Fitting a Helical Minibinder to a VanZ-like Protein

A surface rich in leucine, isoleucine and proline poses a chemical problem: it offers plenty of nonpolar area to bury, but few hydrogen bonds or charges to hold a partner in one orientation. The site considered here, on a VanZ-like family protein from Roseobacteraceae, is of this kind, and its partner is a minibinder of 77 residues. All structures and outcomes described below are computed predictions, and none comes from an experiment.

Target sequence: MTQRITTVLTLALALTIAWGTLSPPGGAGIPWPLSDKQIHALAFCLLVLPLSLTRPASIRWLAPCAFAYGAAIELIQPFVGRSAEWGDLLADGIGIAIGIVPGLIRARLGRAA

Starting binder: DAFQRIFRRIFKILFLAVLEHTKEILEEILEELKERRRRARERGNEEEVEEIEEIMEDLEEIKEIVEILEIFIEAAA

A model of the two together, with the target as the first chain:
């Protein structure tokens, strides 16, 4: 049950990220207290966070796949009238790096000898 | 405009759902660690007990950070 919920939430967030970043202009200008870079970092942090905790061994695949997903979005953005920005991809990477930390902490338990 | 408002609401809902689910996972892991700590104590393995307690402290701190983030996201418009 927990893993199933984790998978569903991760997929839902990934689709929502794609929707917001690949929609017509205006999606990036969300009026809340976070900058666009902070939203990218938070979104990608939350994208990887639950799976990193439930399946720490998967981090080696999860982190590169999440980063590649962010890169693919940037490559697609010009096709929908948005500019591709390296700063957004950097923010994605920072978010991923932060989001895997709890899973890495849990993984220490499996390495005790 | 209406599209932007709907998108913000969906993002907020998902962010909160992921954070709440993360708290549930952390609580589950902490309960598992309590049982492993008990078994390690029964075996007299003090090194394992200390390591488990260190990880539990780190995960409790992370749970607190998740709770603060939930409050922040809940307050965001």
């Amino acid at each position: 049950m927990t893993q199933r919920i984790t998978t569903v939430l991760t997929l839902a967030l990934a689709l929502t990220i794609a929707w917001g970043t690949l929609s017509p202009p205006g999606g990036a200008g969300i009026p809340w207290p976070l900058s666009d870079k902070q939203i990218h970092a938070l979104a990608f942090c939350l994208l990887v966070l639950p799976l990193s905790l439930t399946r720490p061994a998967s981090i080696r695949w999860l982190a590169p796949c999440a980063f590649a997903y962010g890169a693919a979005i940037e490559l697609i953005q010009p096709f929908v009238g948005r500019s591709a920005e390296w700063g957004d991809l950097l923010a994605d990477g920072i978010g991923i790096a932060i989001g895997i930390v709890p899973g890495l902490i849990r993984a220490r338990l499996g390495r005790a000898a | 405009d209406a599209f932007q408002r709907i998108f913000r609401r969906i993002f907020k809902i998902l962010f909160l759902a992921v954070l709440e689910h993360t708290k549930e996972i952390l609580e589950e892991i902490l309960e598992e660690l309590k049982e492993r700590r008990r078994r390690a104590r029964e075996r007299g393995n003090e090194e394992e007990v200390e390591e488990i307690e260190e990880i539990m402290e780190d995960l409790e701190e992370i749970k607190e950070i998740v709770e603060i983030l939930e409050i922040f996201i809940e307050a965001a418009a």

The binder's first helix lies along a largely hydrophobic stretch of the target that includes Leu13, Trp19, Leu46 and Leu53. Its second helix meets target Pro102, Ile105, Arg108 and Leu109, and its tail approaches the target loop around Trp32. Each round makes one or more changes to the binder and is compared with the reference, the best design up to that point.

Round 1 makes the change F3L, which is predicted to leave binding about the same. Binder Phe3, near the start of the first helix, rests against target Trp19, whereas leucine finds no lasting partner. That aromatic contact appears to contribute little, and the starting design remains the reference.

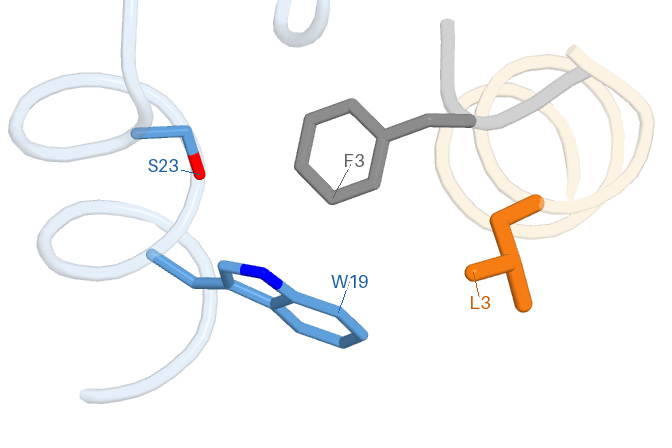
F3L beside target Trp19 and Ser23, with the old side chain in gray, the new one in orange and target residues in blue. Here and below, any dashes link polar atoms that lie close in one sampled model; some don't hold up in repeat predictions, and the text doesn't count them.

In round 2, L19M+L33R+R36I is predicted to weaken binding. Within the binder's first helix, Met19 still meets target Leu46, and Arg33 keeps the contact with target Leu109 while adding a hydrogen bond to its backbone. Binder Ile36, however, gives up Leu109 and only grazes target Ala113. Although binder Ile73 gains target Trp32, the salt bridge from binder Glu54 to target Arg108 disappears. The losses may outweigh the gains, and the set is dropped.

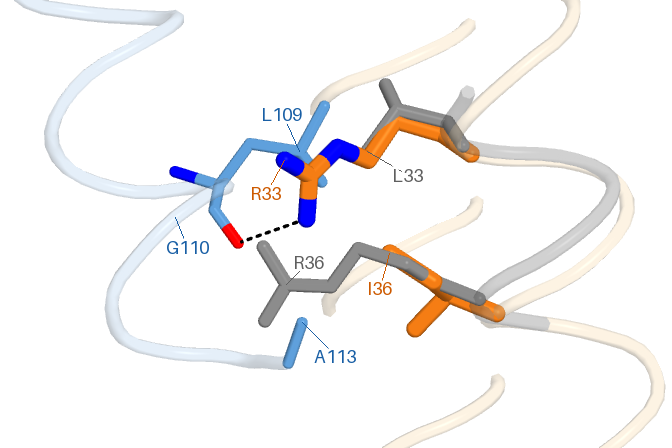
L33R and R36I near target Leu109, Gly110 and Ala113.

Round 3 tries D58M, and predicted binding is essentially unchanged. Binder Asp58, in the second helix, touches target Ile105 and pairs with target Arg108. Methionine keeps the nonpolar contact but cannot form the salt bridge. A new contact between binder Ile52 and target Leu109 may help compensate. The reference stands.

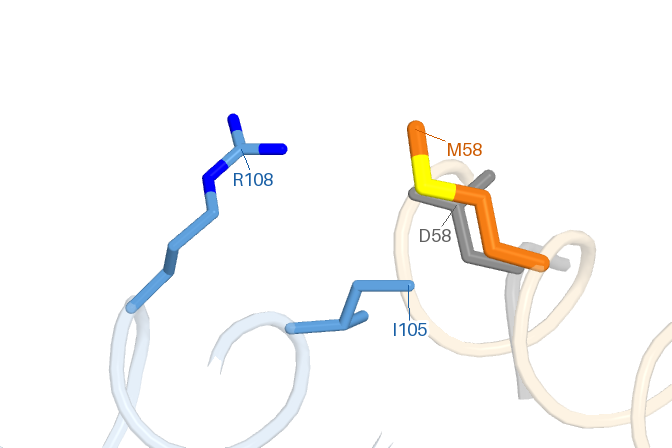
D58M beside target Ile105 and Arg108.

Round 4, L14T, is also expected to make little difference to binding. Binder Leu14 spans target Ala12, Leu13 and Thr16, while the shorter threonine reaches only Leu13. Nearby, binder Val18 gains target Leu13 and binder Phe11 loses target Ile17. The position seems to tolerate a small polar residue, but the change is not kept.

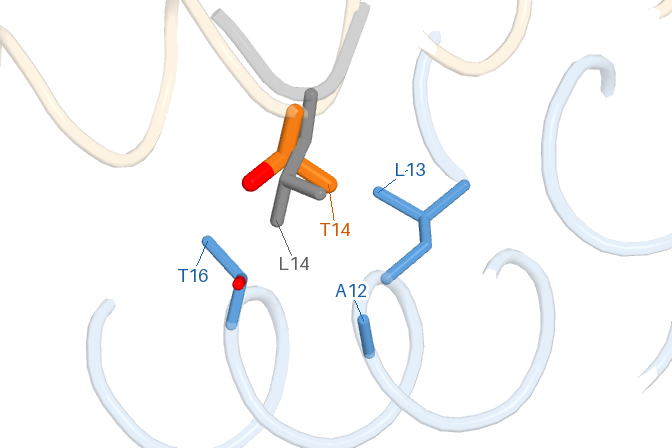
L14T facing target Ala12, Leu13 and Thr16.

With F3N+L59Y+L69I, round 5 comes out about level in predicted binding. Binder Tyr59 retains leucine's contact with target Ile105, adds target Pro102, and hydrogen bonds to the backbone of Pro102 and Arg106. Against this, binder Asn3 lets go of target Trp19, binder Leu14 loses target Thr16, and binder Glu54 and Ile55 both lose target Arg108. Binder position 69 stays marginal. Gains and losses plausibly cancel, and the reference is retained.

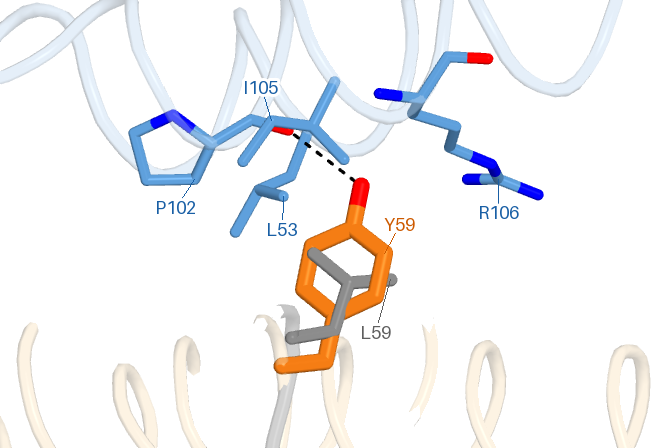
L59Y among target Leu53, Pro102, Ile105 and Arg106.

Round 6 introduces Q4H+I29R+E70M, which is expected to give a weaker binder and is discarded. The complex cannot be modelled reliably, so the new contacts are unknown. In the reference, binder Gln4 and Glu70 have little or no contact, whereas binder Ile29 lies against target Leu53 and Arg106. Placing a positive charge between a leucine and another arginine is a likely cause, though it is not tested alone.

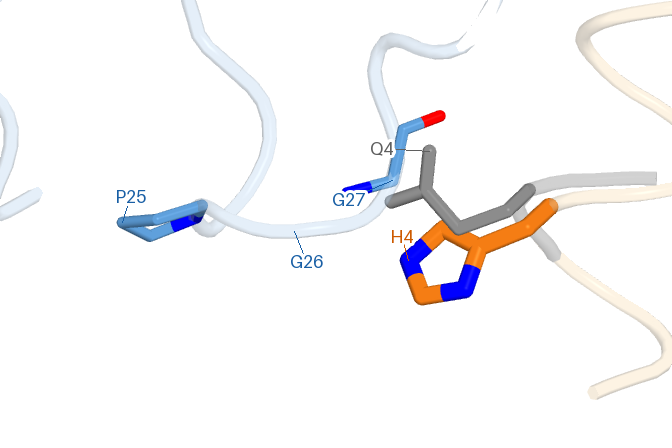
Q4H near target Pro25, Gly26 and Gly27.

In round 7, A77P is predicted to strengthen binding. Alanine at the binder's last position only brushes target Trp32, but proline settles against target Pro31. Other contacts with this loop follow: binder Gln4, Phe11 and Lys12 reach target Gly27, Ile30 and Trp32, respectively. Binder Phe11 loses target Ile17, and binder Arg36 loses target Leu109. Proline's nonpolar ring and restricted backbone may help seat the tail against the loop. This design becomes the reference.

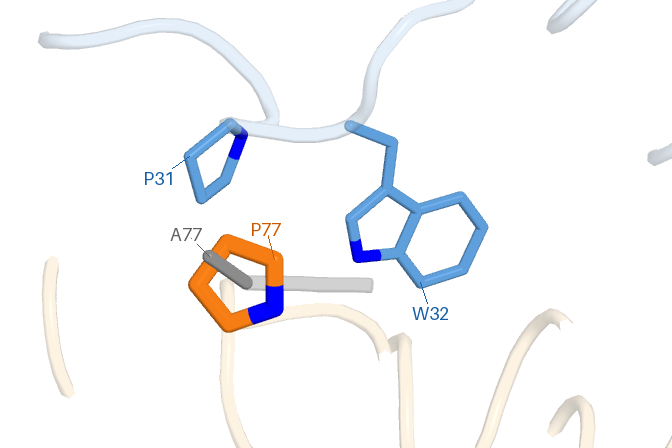
A77P beside target Pro31 and Trp32.

Round 8 tests I25V+E32M, a pair predicted to diminish binding. Binder Ile25 fits against target Pro50, Leu53 and Thr54, and valine, one carbon smaller, keeps only Thr54. Binder position 32 is peripheral with either side chain, while the recent contacts with target Gly27 and Ile30 are lost. Looser packing at position 25 is a reasonable explanation, and neither change is kept.

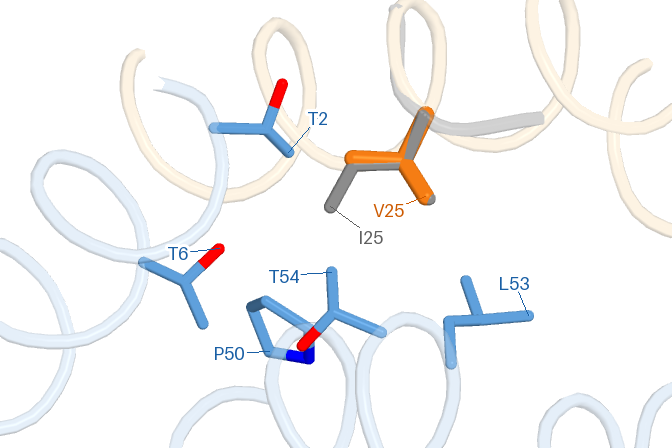
I25V with target Thr2, Thr6, Pro50, Leu53 and Thr54.

Round 9, T22V+I25W+A76V, is expected to produce a much weaker binder and is rejected. No dependable arrangement of the two chains emerges. In the reference, binder Thr22 meets target Leu49, binder Ala76 meets target Trp32, and binder Ile25 sits closely against a target helix. Tryptophan may be too bulky for that space, although either valine could share the blame.

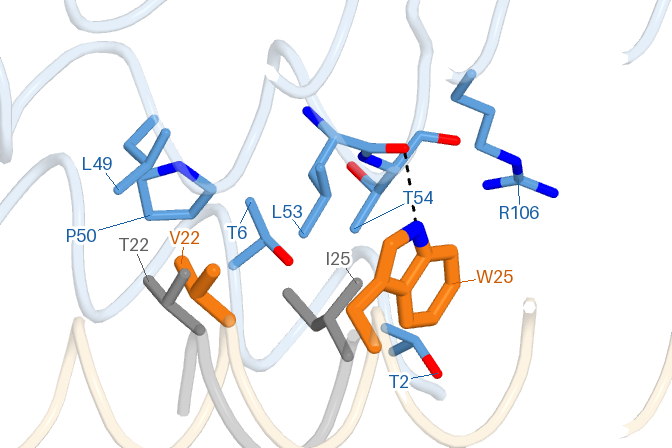
I25W and T22V near target residues including Leu49, Pro50, Leu53 and Thr54.

The single change of round 10, I55W, is predicted to weaken binding greatly. Binder Ile55 touches target Arg108 and Leu109, and tryptophan holds only the latter. Binder Glu54 and Asp58 both lose their salt bridges to Arg108, and Asp58 also leaves target Ile105. The large indole ring apparently disrupts this whole patch, which a regained contact between binder Phe11 and target Ile17 does not offset. Isoleucine stays.

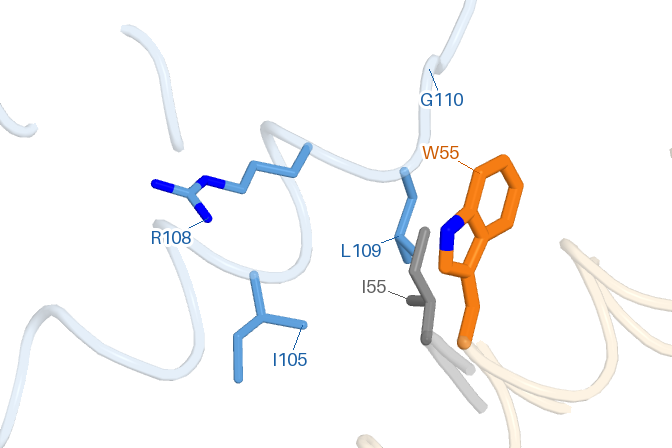
I55W beside target Ile105, Arg108, Leu109 and Gly110.

Round 11 combines Q4H+D58E and is predicted to boost binding. Binder His4 touches target Gly27 as glutamine does, and binder Glu58 preserves both the contact with target Ile105 and the salt bridge to target Arg108. The contacts therefore do not explain the gain. Glutamate's extra carbon might allow better geometry, but neither change is isolated. Both enter the reference.

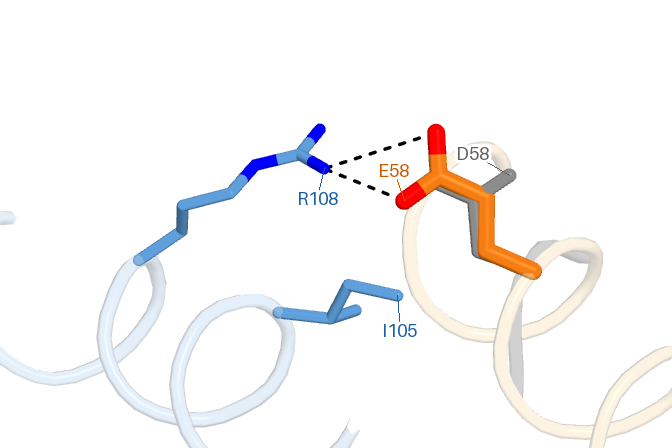
D58E beside target Ile105 and Arg108.

In round 12, R8M+I52V yields what is expected to be a weaker binder. Binder Met8 adds target Ile30 to the existing Pro31 contact, and binder Val52 newly reaches target Leu109. Elsewhere, however, binder Lys12 and Ile73 lose target Trp32, and binder Phe72 loses target Pro33. The local gains seem to come at the expense of the wider fit around the loop, and the pair is set aside.

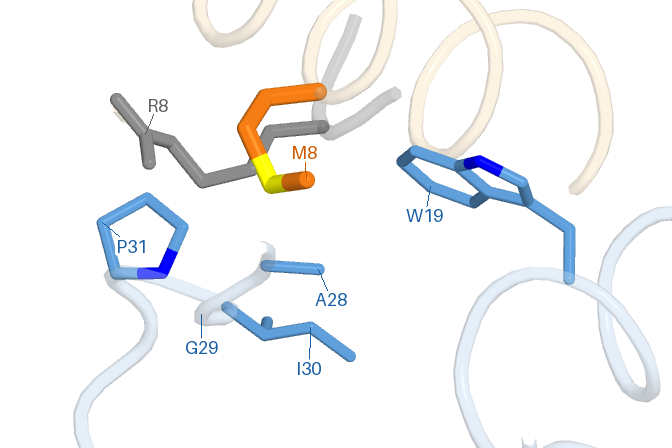
R8M near target Trp19 and the loop from Ala28 to Pro31.

Round 13, R8M+F11L+F15M, is predicted to diminish binding and is not carried forward. Binder Met8 spreads across target Ile30, Pro31 and Trp32, but binder Leu11 loses target Ile30 and Ile39, and binder Met15 loses target Leu13. Binder His21 also loses its hydrogen bond to the backbone of target Thr6. Removing two aromatic rings from successive helical turns may leave too little bulk to fill this region.

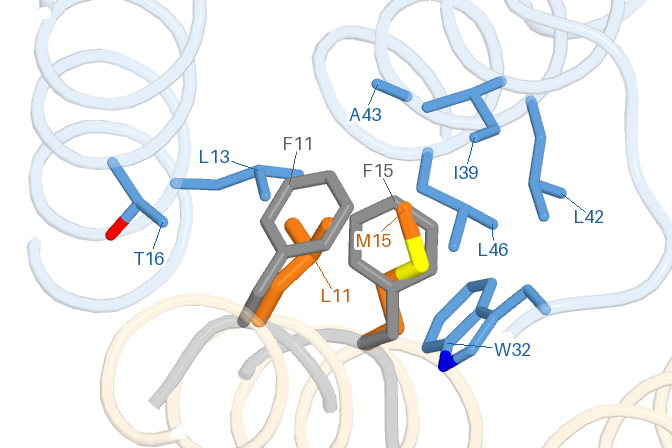
F15M and F11L among target residues including Leu13, Trp32, Ile39 and Leu46.

Round 14 makes V18I, with no appreciable effect on predicted binding. Binder Ile18 keeps valine's partners, target Leu46 and Pro50, and extends to target Leu9 and Leu13. Binder Arg8 also gains target Ile30. Additional contacts evidently need not improve a design, and the reference keeps valine.

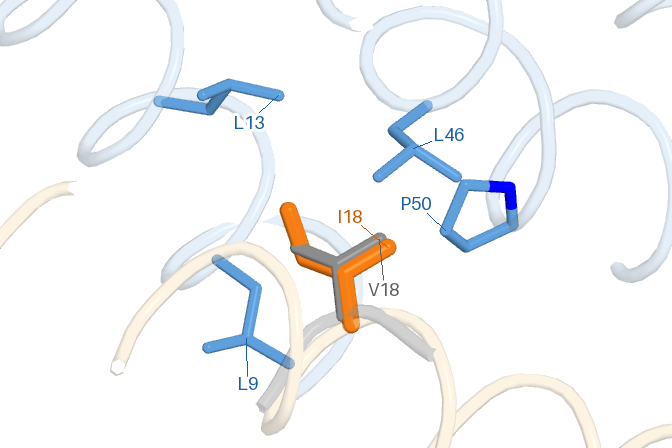
V18I among target Leu9, Leu13, Leu46 and Pro50.

Round 15 brings D1S+F15M+I55V, and the result is expected to be a stronger binder. Binder position 1 has no stable contact before or after. Binder Met15 keeps target Trp32, Leu42 and Leu46 but releases Leu13 and Ala43, both of which binder Phe11 takes over. This suggests why methionine is acceptable here: unlike in round 13, a phenylalanine remains beside it. Binder Val55 adds target Ile105 to Arg108 and Leu109, and binder Leu69 gains target Leu42, while binder Lys12 and Ile73 lose target Trp32. No single change can take the credit, and all three pass into the reference.

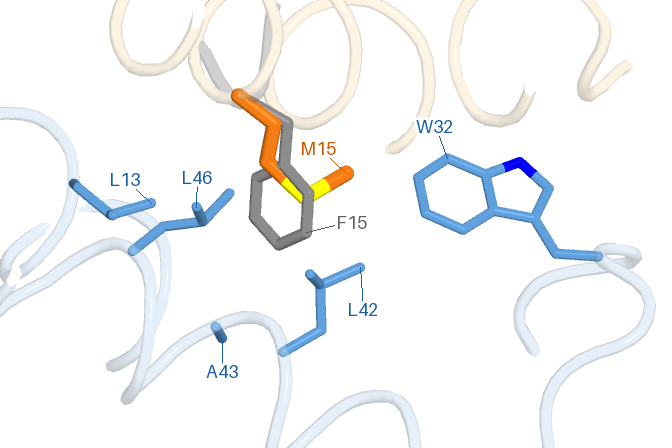
F15M with target Leu13, Trp32, Leu42, Ala43 and Leu46.

In round 16, R8Y+L14F+I29V is predicted to weaken binding. Binder Tyr8 meets the same target residues as arginine, Ile30 and Pro31. Binder Phe14, despite its size, loses target Leu13 and keeps only Ala12, while binder Val29 loses target Leu53 and keeps only Arg106. Poorer packing against these two leucines may account for the result, and the changes are dropped.

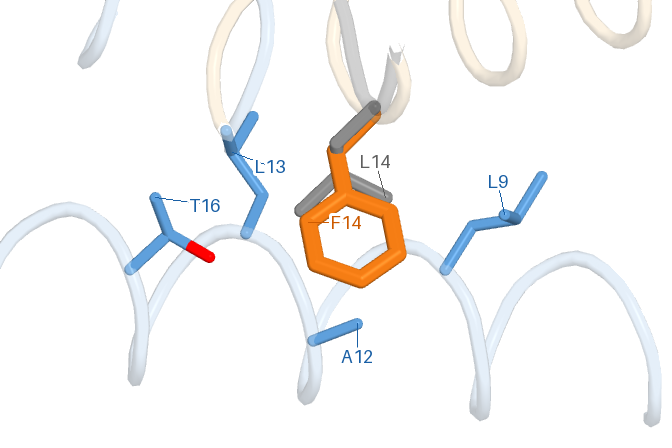
L14F facing target Leu9, Ala12, Leu13 and Thr16.

Round 17 tries A76L, which is predicted to strengthen binding. In the binder's tail, Ala76 touches only target Trp32, whereas leucine covers both Trp32 and Pro33. Binder Arg8 also gains Trp32. The longer side chain probably buries more of the loop's nonpolar surface, and the change is kept.

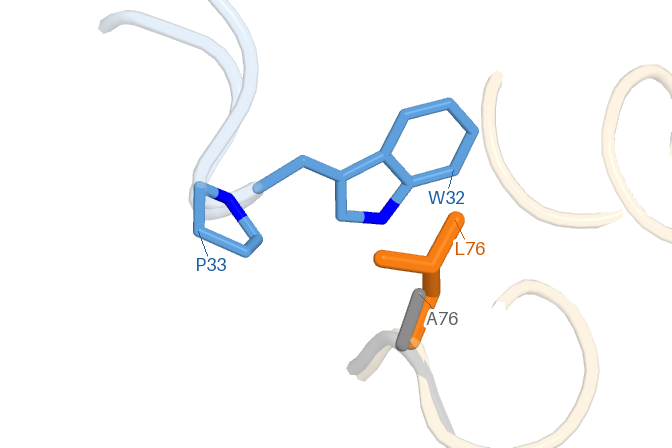
A76L beside target Trp32 and Pro33.

The best design overall is that of round 17. It carries D1S+Q4H+F15M+I55V+D58E+A76L+A77P, has a confidently modelled interface, and is expected to be a much stronger binder than the starting design.

Final binder: SAFHRIFRRIFKILMLAVLEHTKEILEEILEELKERRRRARERGNEEEVEEIEEVMEELEEIKEIVEILEIFIEALP

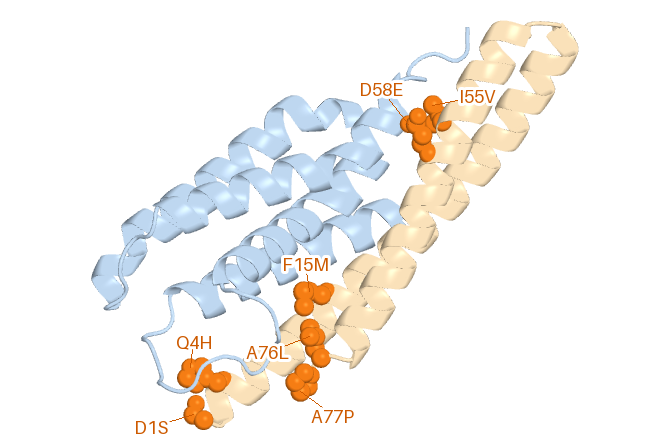
The final complex, with the target in pale blue, the binder in pale orange and side chains that differ from the start as orange spheres.

For this target, the predictions favor a long hydrophobic face on the binder's first helix, built from Phe7, Phe11, Met15, Val18, Ile25 and Ile29. Binder His21 and Glu28 supply hydrogen bonds in the region of target Thr2 and Thr6. Methionine suits position 15 when Phe11 is retained, and isoleucine is the safest choice at 25 and 29, where every substitution belongs to a set that fares worse. Binder Arg8 is worth keeping on similarly indirect evidence. Positions 3, 14 and 18 allow some latitude.

On the binder's second helix, the predictions favor a compact branched residue at 55, flanked by glutamates at 54 and 58 that pair with target Arg108, although a salt bridge at 58 does not appear essential. The clearest individual gains come from the binder's tail, where Leu76 and Pro77 cover the target loop from Pro31 to Pro33. Tryptophan at binder position 55 is the clearest thing to avoid, followed with less certainty by a bulky ring at 25, a positive charge at 29, and the loss of both aromatic side chains at 11 and 15.